# Side-chain changes in a minibinder against an Erwiniaceae DUF1844 protein

## The starting design and its pose

The starting design was a helical minibinder of 76 residues that laid its third and fourth helices against a DUF1844 domain-containing protein from Erwiniaceae. All structures and outcomes described here were computed, by predicting each complex and scoring its interface, and none was measured.

Target sequence: MSTKQDKRNKRAKLKQKQANKTRAHGRQMDAIGRQNYEATPEMVALFTTLPELDESGDMPFVVPVYHWSLAEYGFDGSNDEGDKLQVAALCVMYIHWKTSEGATTLVQNELIEAALRLVEENEAFIQRYQQAEAEAGITKA

Starting binder sequence: SPGFESPEEERALKRRLAAATTFEEFEAVFDELVEVYQLTPSIVAELRRILEKNRDNPEELQQILATLMQILKFFL

Folding the sequences together gives this model.
């Protein structure tokens, strides 16, 4: 008798959780944008230590960017999408800084936002991100 | 099929970008990237707005497109 209503109630709760996750993701993107995507002296110090850009498409630099971001922002696994976007944004900033040979630390917000839409499903990025998570002992909820 | 068919094709586009001075030349480089990487209309429209915003700044256009080339290579 109540099984069909229970399924509807579970689906509604799942939809609400997904909507809340989407709203939290949007707030994280706004925070990244407020950083003005200008590399700080601390970020530039990080960038000078990172591996060269590799023509193979592999992204070994994702690993040290993750660990730096963990130390700076304190990832705890509760906002996995936001943490991933933070790391991806720094990776895009690194690519821009390296491509300019250090001439500019400013990346336009729209370029970052377009790049982040490309990154979210990229297999090489995801592999390196997951490698760094495992090294850090971060467990997902 | 996304991406350049050969390293020579990629190097040729990089040389075109380095030599570009007019907005039309920068836009031609971008149009080739759209074709090479099969970019969706939504992403194309967003990136084209960025280029237009900077149409009077060749140095910025050169940096945007150089960075875009690297981003597309790594993420697509």
């Amino acid at each position: 008798m109540s099984t069909k209503q229970d399924k509807r109630n579970k689906r509604a709760k799942l939809k609400q959780k997904q909507a809340n996750k989407t709203r939290a993701h949007g707030r994280q993107m706004d925070a990244i944008g407020r950083q003005n995507y200008e590399a700080t002296p601390e970020m530039v110090a990080l960038f000078t230590t990172l591996p060269e850009l590799d023509e193979s498409g592999d992204m070994p630099f994702v690993v040290p960017v993750y660990h730096w971001s963990l130390a700076e922002y304190g990832f705890d696994g509760s906002n996995d999408e936001g943490d991933k976007l933070q790391v991806a944004a720094l990776c895009v900033m690194y690519i821009h800084w390296k491509t300019s040979e250090g001439a500019t630390t400013l990346v336009q917000n729209e370029l970052i936002e377009a790049a982040l839409r490309l990154v979210e499903e990229n297999e090489a990025f995801i592999q390196r991100y997951q490698q760094a998570e495992a090294e850090a002992g971060i467990t997902k909820a | 099929s996304p991406g350049f068919e050969s390293p020579e094709e990629e190097r040729a586009l990089k040389r075109r970008l380095a030599a570009a001075t007019t907005f039309e030349e920068f836009e031609a480089v971008f149009d080739e990237l759209v074709e090479v990487y099969q970019l969706t209309p939504s992403i194309v429209a967003e990136l084209r707005r960025i280029l237009e915003k900077n149409r009077d700044n060749p140095e910025e256009l050169q940096q945007i497109l150089a960075t875009l080339m690297q981003i597309l290579k790594f993420f697509l």

On binder helix 3, I43, L47 and I50 followed a target helix, meeting L118, A114 and the E110–L111 pair, respectively. Beside them, binder E46 and K53 formed salt bridges with target R117 and E110, while binder N54 and E60 hydrogen-bonded to target Q108.

On helix 4, T67 hydrogen-bonded to target H96, Q70 lay against target I95, I71 rested on target A115, and K73 paired with target E55. Binder F74 and F75 met a largely nonpolar patch around target M59 and I95, and the terminal L76 leaned on target L118. Each candidate was made from, and compared with, the best design so far, here called the incumbent.

## Helix 3 and the adjoining nonpolar surface

The candidate I50E/T67H underperformed the starting design in silico by a wide margin. Binder I50 had packed against target E110 and L111, and T67 against target H96 and L111, but the new complex could not be modelled reliably. A carboxylate beside target E110 could be repelled, and an imidazole could crowd target H96, so either change might have been responsible.

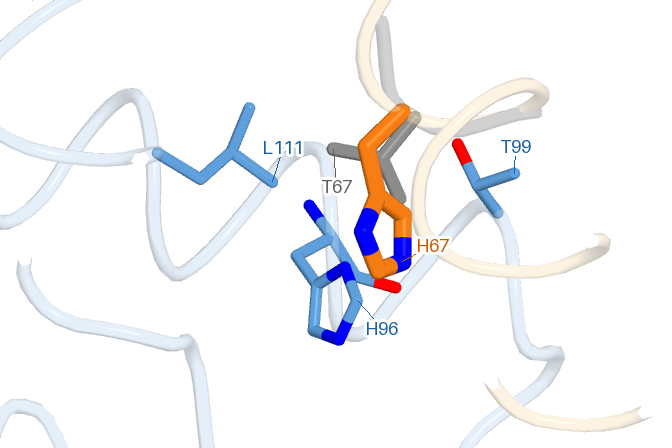
T67H is overlaid on the earlier pose near target H96, T99 and L111, with the old side chain in gray, the new one in orange and target residues in blue. The close-ups each come from a single predicted structure, whose polar contacts are dashed; a bond that most other predictions lack is treated as absent in the text.

With I50T/L76W, predicted affinity decreased. No dependable pose emerged to show what became of the contacts of I50 with target E110 and L111, or of L76 with target L118. Threonine offers less nonpolar surface than isoleucine and tryptophan needs more room than leucine, but their effects could not be separated.

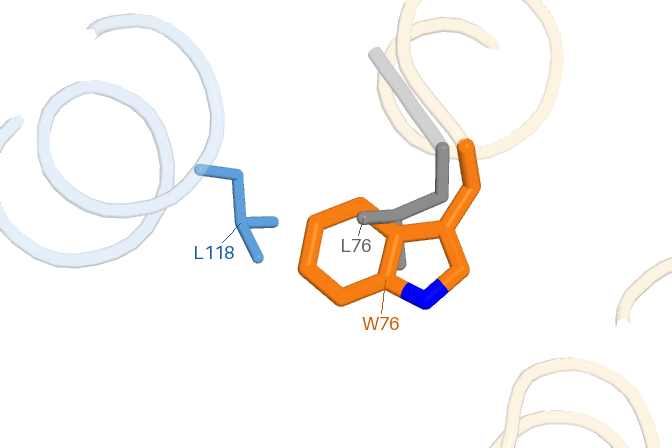
L76W is laid onto the earlier pose beside target L118.

I50W alone was far inferior by the score. The isoleucine's packing against target E110 and L111 gave way to an uncertain placement of the binder. Because tryptophan is also hydrophobic, the result suggested a limit on size or shape at this site.

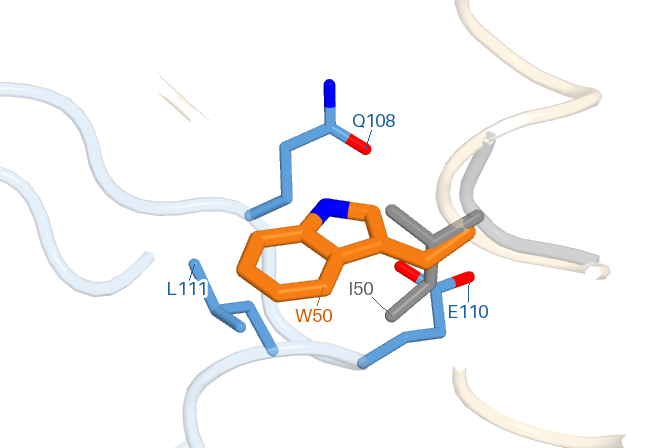
I50W is superimposed on the earlier pose with target Q108, E110 and L111.

L47I was predicted to impair binding. The leucine had rested on target A114, whereas its isomer yielded no trustworthy arrangement. Isoleucine branches next to the backbone, which may suit a close approach to a small alanine less well than leucine's more distant branch.

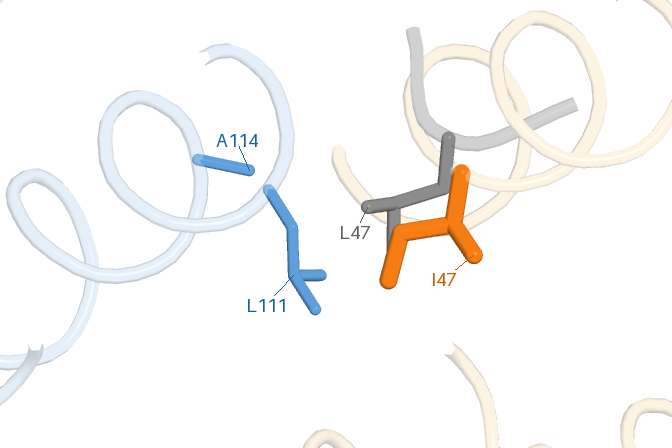
L47I is shown with target L111 and A114.

The pair L68R/I71L was predicted to bind much more weakly. Binder L68 had only grazed target L111, while I71 sat on target A115, and the candidate's own contacts were unresolved. Bringing a charge to this nonpolar surface was one plausible cost, and reshaping the side chain over the alanine was another.

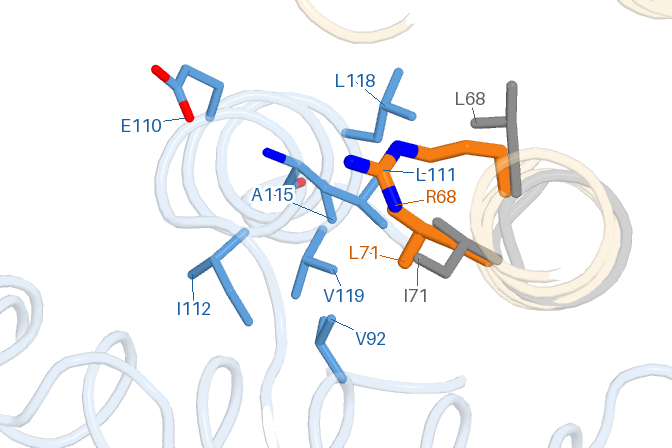
L68R and I71L are overlaid on the earlier pose among target V92, L111, A115, L118 and V119.

## The end of helix 4 and the interface margins

E46D/F74L greatly outperformed the starting design in silico and became the incumbent, so both changes were carried forward. Binder D46 kept the salt bridge to target R117 without the glutamate's close approach to the like-charged target E113. Binder L74 retained packing on target M59 and I95 and the backbone hydrogen bond to target N122, but gave up the ring's contacts with target L53, D54, G57 and F61. The shorter acid may have eased repulsion, and the leucine may have fitted more comfortably beside the target loop, although neither was tested alone.

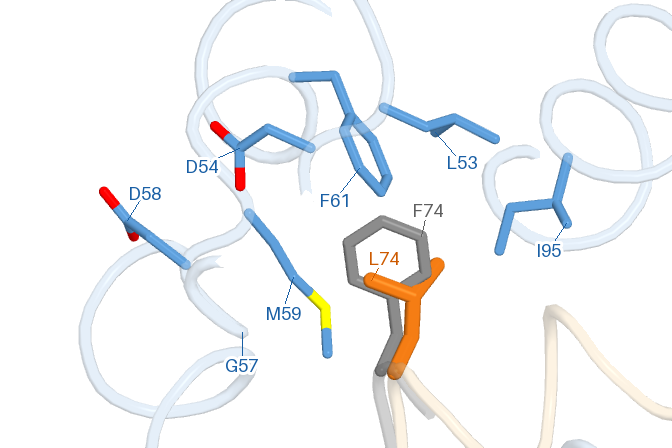
F74L is shown with target L53, D54, G57, M59, F61 and I95.

L76I left predicted affinity essentially unchanged and was not retained. Either isomer lay against target L118, and binder F75 gained a contact with target I95 to no evident benefit. A terminal residue outside the helix probably has more freedom to accommodate altered branching than position 47 does.

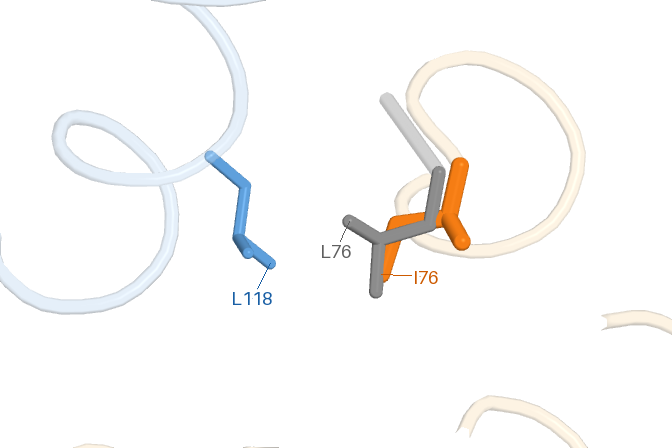
L76I appears next to target L118.

Q62N/Q70F was markedly inferior by the score. Neither amide at binder position 62 had a consistent target partner. F70 kept the glutamine's contacts with target L53 and I95 and added target T99. Elsewhere, binder I50 reached target Q108, I71 reached target I95 and T67 hydrogen-bonded to target T99, while binder N54 lost its hydrogen bond to target Q108. That loss may have mattered, but the contacts did not readily explain so large a decline.

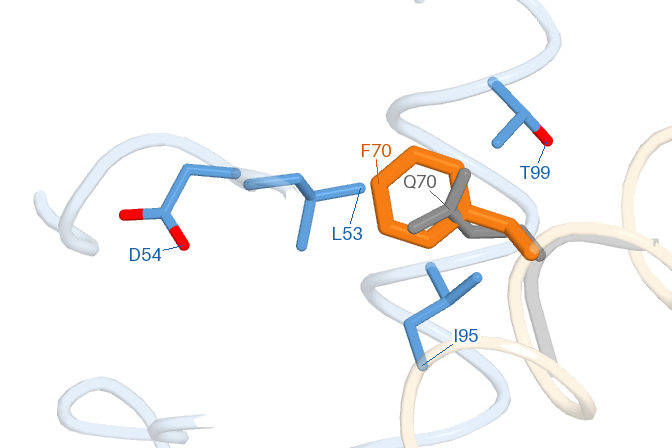
Q70F is drawn with target L53, D54, I95 and T99.

For L74I/F75V, binding was predicted to be weaker. I74 still touched target M59 and I95 but lacked the backbone hydrogen bond to target N122. V75 kept its own bond to that asparagine and its packing on target L118 and V119, yet no longer reached target M59. Binder L76 also left target L118, although I71 gained target I95. Adjacent β-branched residues may have distorted the helix end while filling the patch less completely.

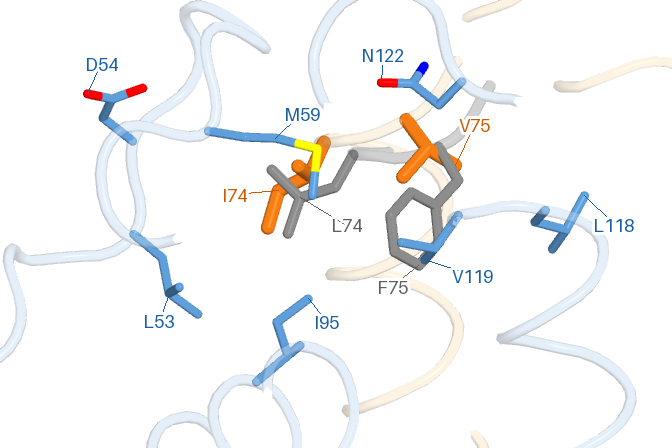
L74I and F75V are shown with target M59, I95, L118, V119 and N122.

## The middle of helix 4 and the polar rim

T67K sharply decreased predicted affinity. Threonine had combined a hydrogen bond to target H96 with packing on that residue and target L111, and the lysine variant could not be placed with confidence. A long, charged side chain probably fitted poorly in this compact site.

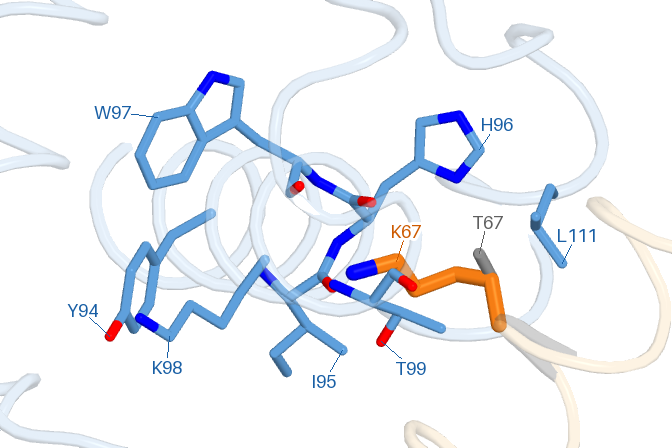
T67K is laid onto the earlier pose near target I95, H96, T99 and L111.

D46E/T67V underperformed severely in silico. Without a reliable model, the fate of the salt bridge to target R117 was unknown. Valine resembles threonine in shape but lacks the hydroxyl to bond with target H96, which offered one explanation. The return of glutamate, earlier seen close to target E113, offered another.

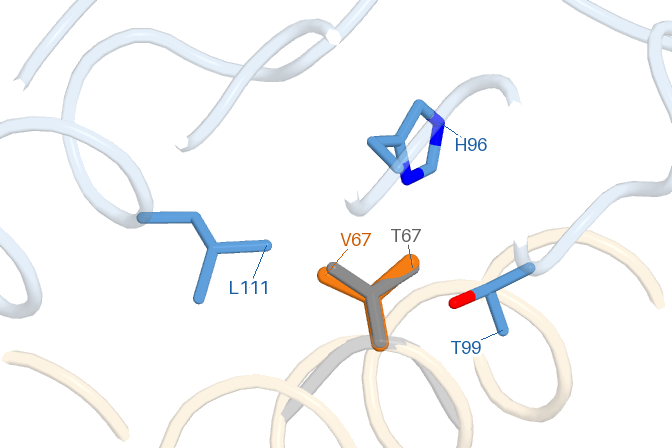
T67V is superimposed on the earlier pose with target H96, T99 and L111.

Q70Y was predicted to impair binding greatly. Tyrosine preserved the contacts with target L53 and I95, added packing on target D54 and T99, and hydrogen-bonded to the backbone of that aspartate. Binder T67 also gained a bond to target T99, and I71 a contact with target I95. These gains did not explain the outcome, but together with the Q70F candidate the result suggested that a ring here carries a cost that extra contacts do not repay.

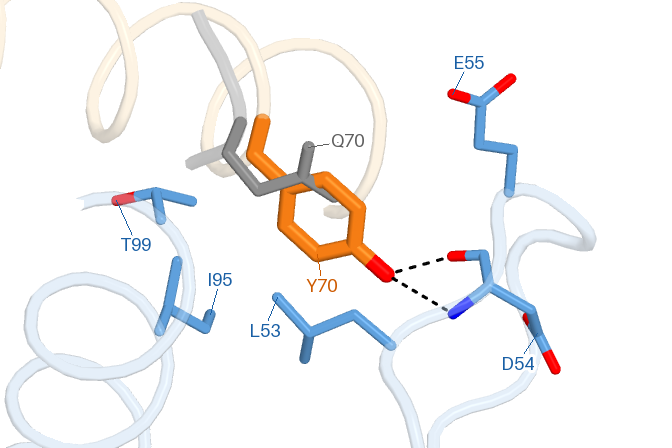
Q70Y appears with target L53, D54, E55, I95 and T99.

By the score, D46K/K73A was far inferior to the incumbent. The replaced residues had formed salt bridges with target R117 and E55, respectively, and no credible pose remained. Lysine would face a like charge in the arginine, and alanine could not pair with the glutamate, so both changes may have contributed.

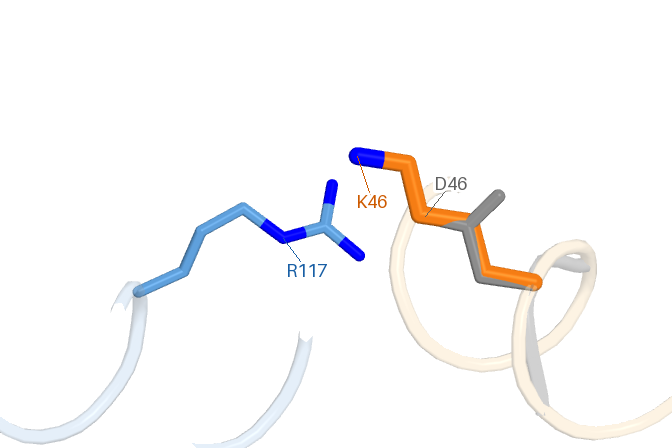
D46K is overlaid on the earlier pose beside target R117.

L72Y produced a large decrease in predicted affinity. The leucine had made only glancing contact with target L118, too little to account for the result, and the tyrosine's partners were uncertain. The larger ring may have disturbed the binder's own helix packing.

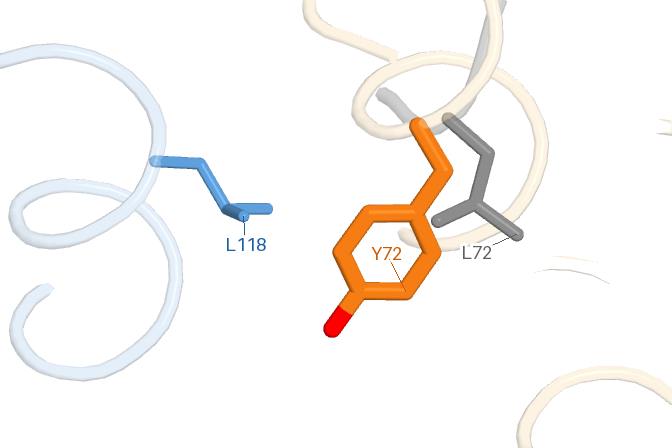
L72Y is drawn beside target L118.

The T67Q candidate was predicted to bind far more weakly. Its pose was too doubtful to show whether anything replaced threonine's contacts with target H96 and L111. Glutamine can also form hydrogen bonds, so polarity alone was apparently insufficient, and compactness probably mattered as well.

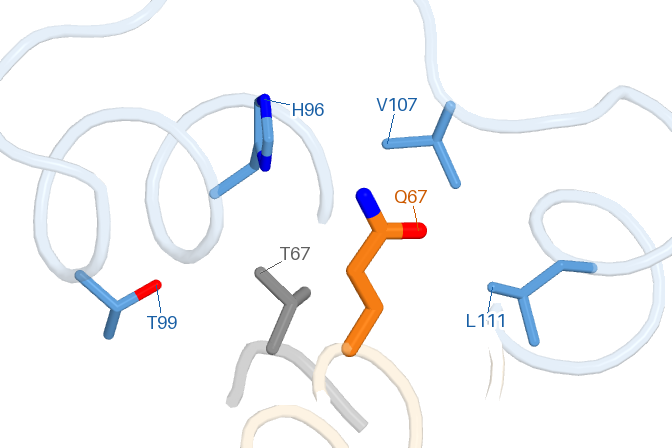
T67Q is shown with target H96, T99, V107 and L111.

E60K/L76R heavily underperformed the incumbent in silico. Binder E60 had hydrogen-bonded to target Q108 and L76 had lain on target L118, but the candidate had no well-defined binding mode. Replacing a hydrogen-bond acceptor with a donor, or a nonpolar contact with a charge, could each have been costly.

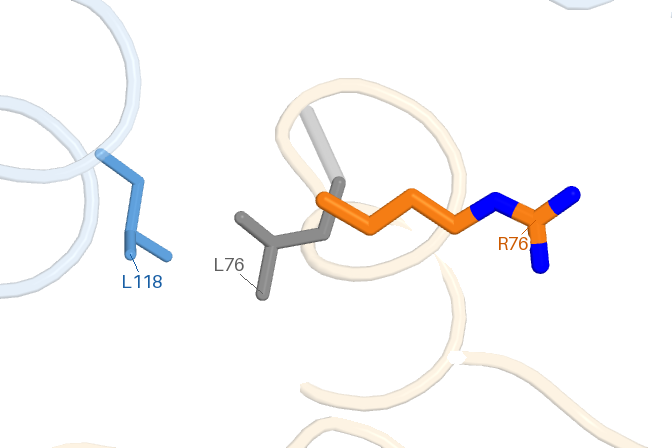
L76R is laid onto the earlier pose next to target L118.

With D46W/K73H, predicted affinity decreased steeply. The changes removed the binder's charged partners for target R117 and E55, and the resulting complex was poorly determined. Tryptophan is uncharged and histidine mostly so at neutral pH, which was consistent with a role for at least one of these salt bridges, although the indole's bulk may also have interfered.

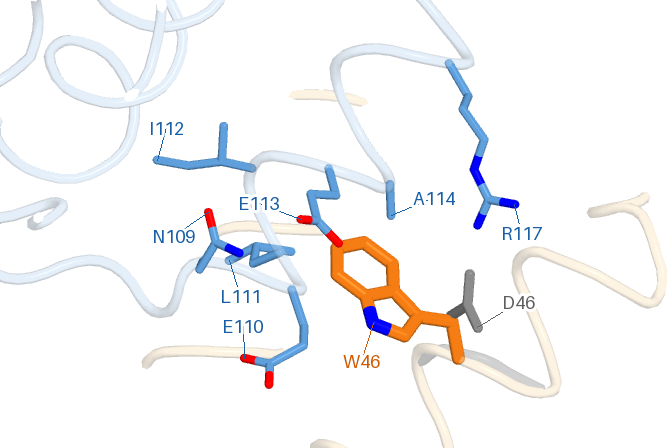
D46W is superimposed on the earlier pose near target E110, E113, A114 and R117.

## The surface around target T104 and Q108

Q63N was about equal to the incumbent by the score and was not adopted. Glutamine had brushed target H96 and T104, and asparagine did likewise while also skimming target S100. Such light contact probably placed little demand on the length of the amide side chain.

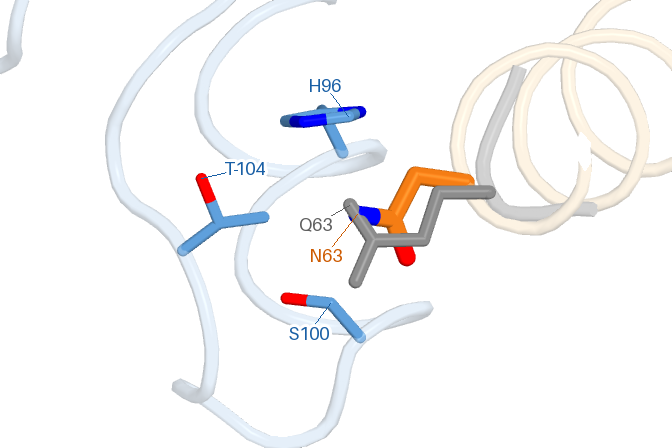
Q63N appears with target H96, S100 and T104.

I50L was predicted to improve binding and became the incumbent. Leucine maintained the packing on target E110 and L111 and extended it to target Q108, to which binder K53 gained a hydrogen bond. Moving the branch outward may have improved the fit without adding bulk, and leucine's greater preference for helices may also have helped.

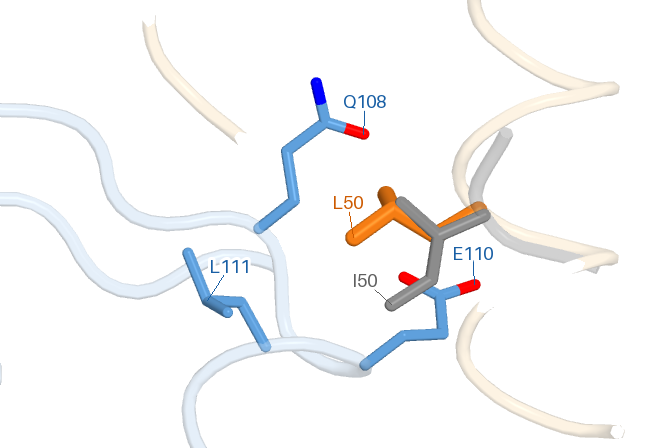
I50L is shown with target Q108, E110 and L111.

## The interface as a whole

The best design overall carried E46D/I50L/F74L and was predicted to bind far more tightly than the starting design, with a confidently modelled interface.

Final binder sequence: SPGFESPEEERALKRRLAAATTFEEFEAVFDELVEVYQLTPSIVADLRRLLEKNRDNPEELQQILATLMQILKLFL

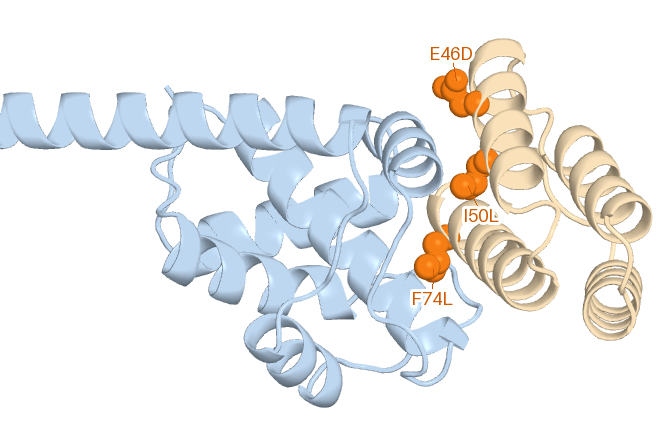
The whole final complex is shown with the target in pale blue, the binder in pale orange and the side chains changed by E46D/I50L/F74L as orange spheres.

The predictions favored a closely fitted nonpolar core, in which binder I43, L47, L50, L68 and I71 covered the target helix from L111 to L118. Leucine was preferred to isoleucine at both 47 and 50. At the end of helix 4, the favored pairing was leucine at 74 and phenylalanine at 75, meeting the patch around target I95 and making backbone hydrogen bonds to target N122. Binder position 76 accepted leucine or isoleucine.

Among the binder's polar positions, the predictions favored a compact threonine at 67 against target H96, glutamine at 70, and a short acid at 46 facing target R117, although the benefit of D46 was never separated from that of L74. Binder K53, N54 and E60 supplied hydrogen bonds to target Q108, the lysines at 53 and 73 faced target E110 and E55, and position 63 tolerated either amide.

The changes most clearly disfavored were large aromatic rings at binder positions 50, 70 and 72 and long side chains at 67. Paired changes also argued, less directly, against placing charges on the nonpolar face, removing the flanking salt bridges, or putting β-branched residues at both 74 and 75. In these models, the target rewarded side chains of matching size, shape and charge more than it rewarded additional contacts.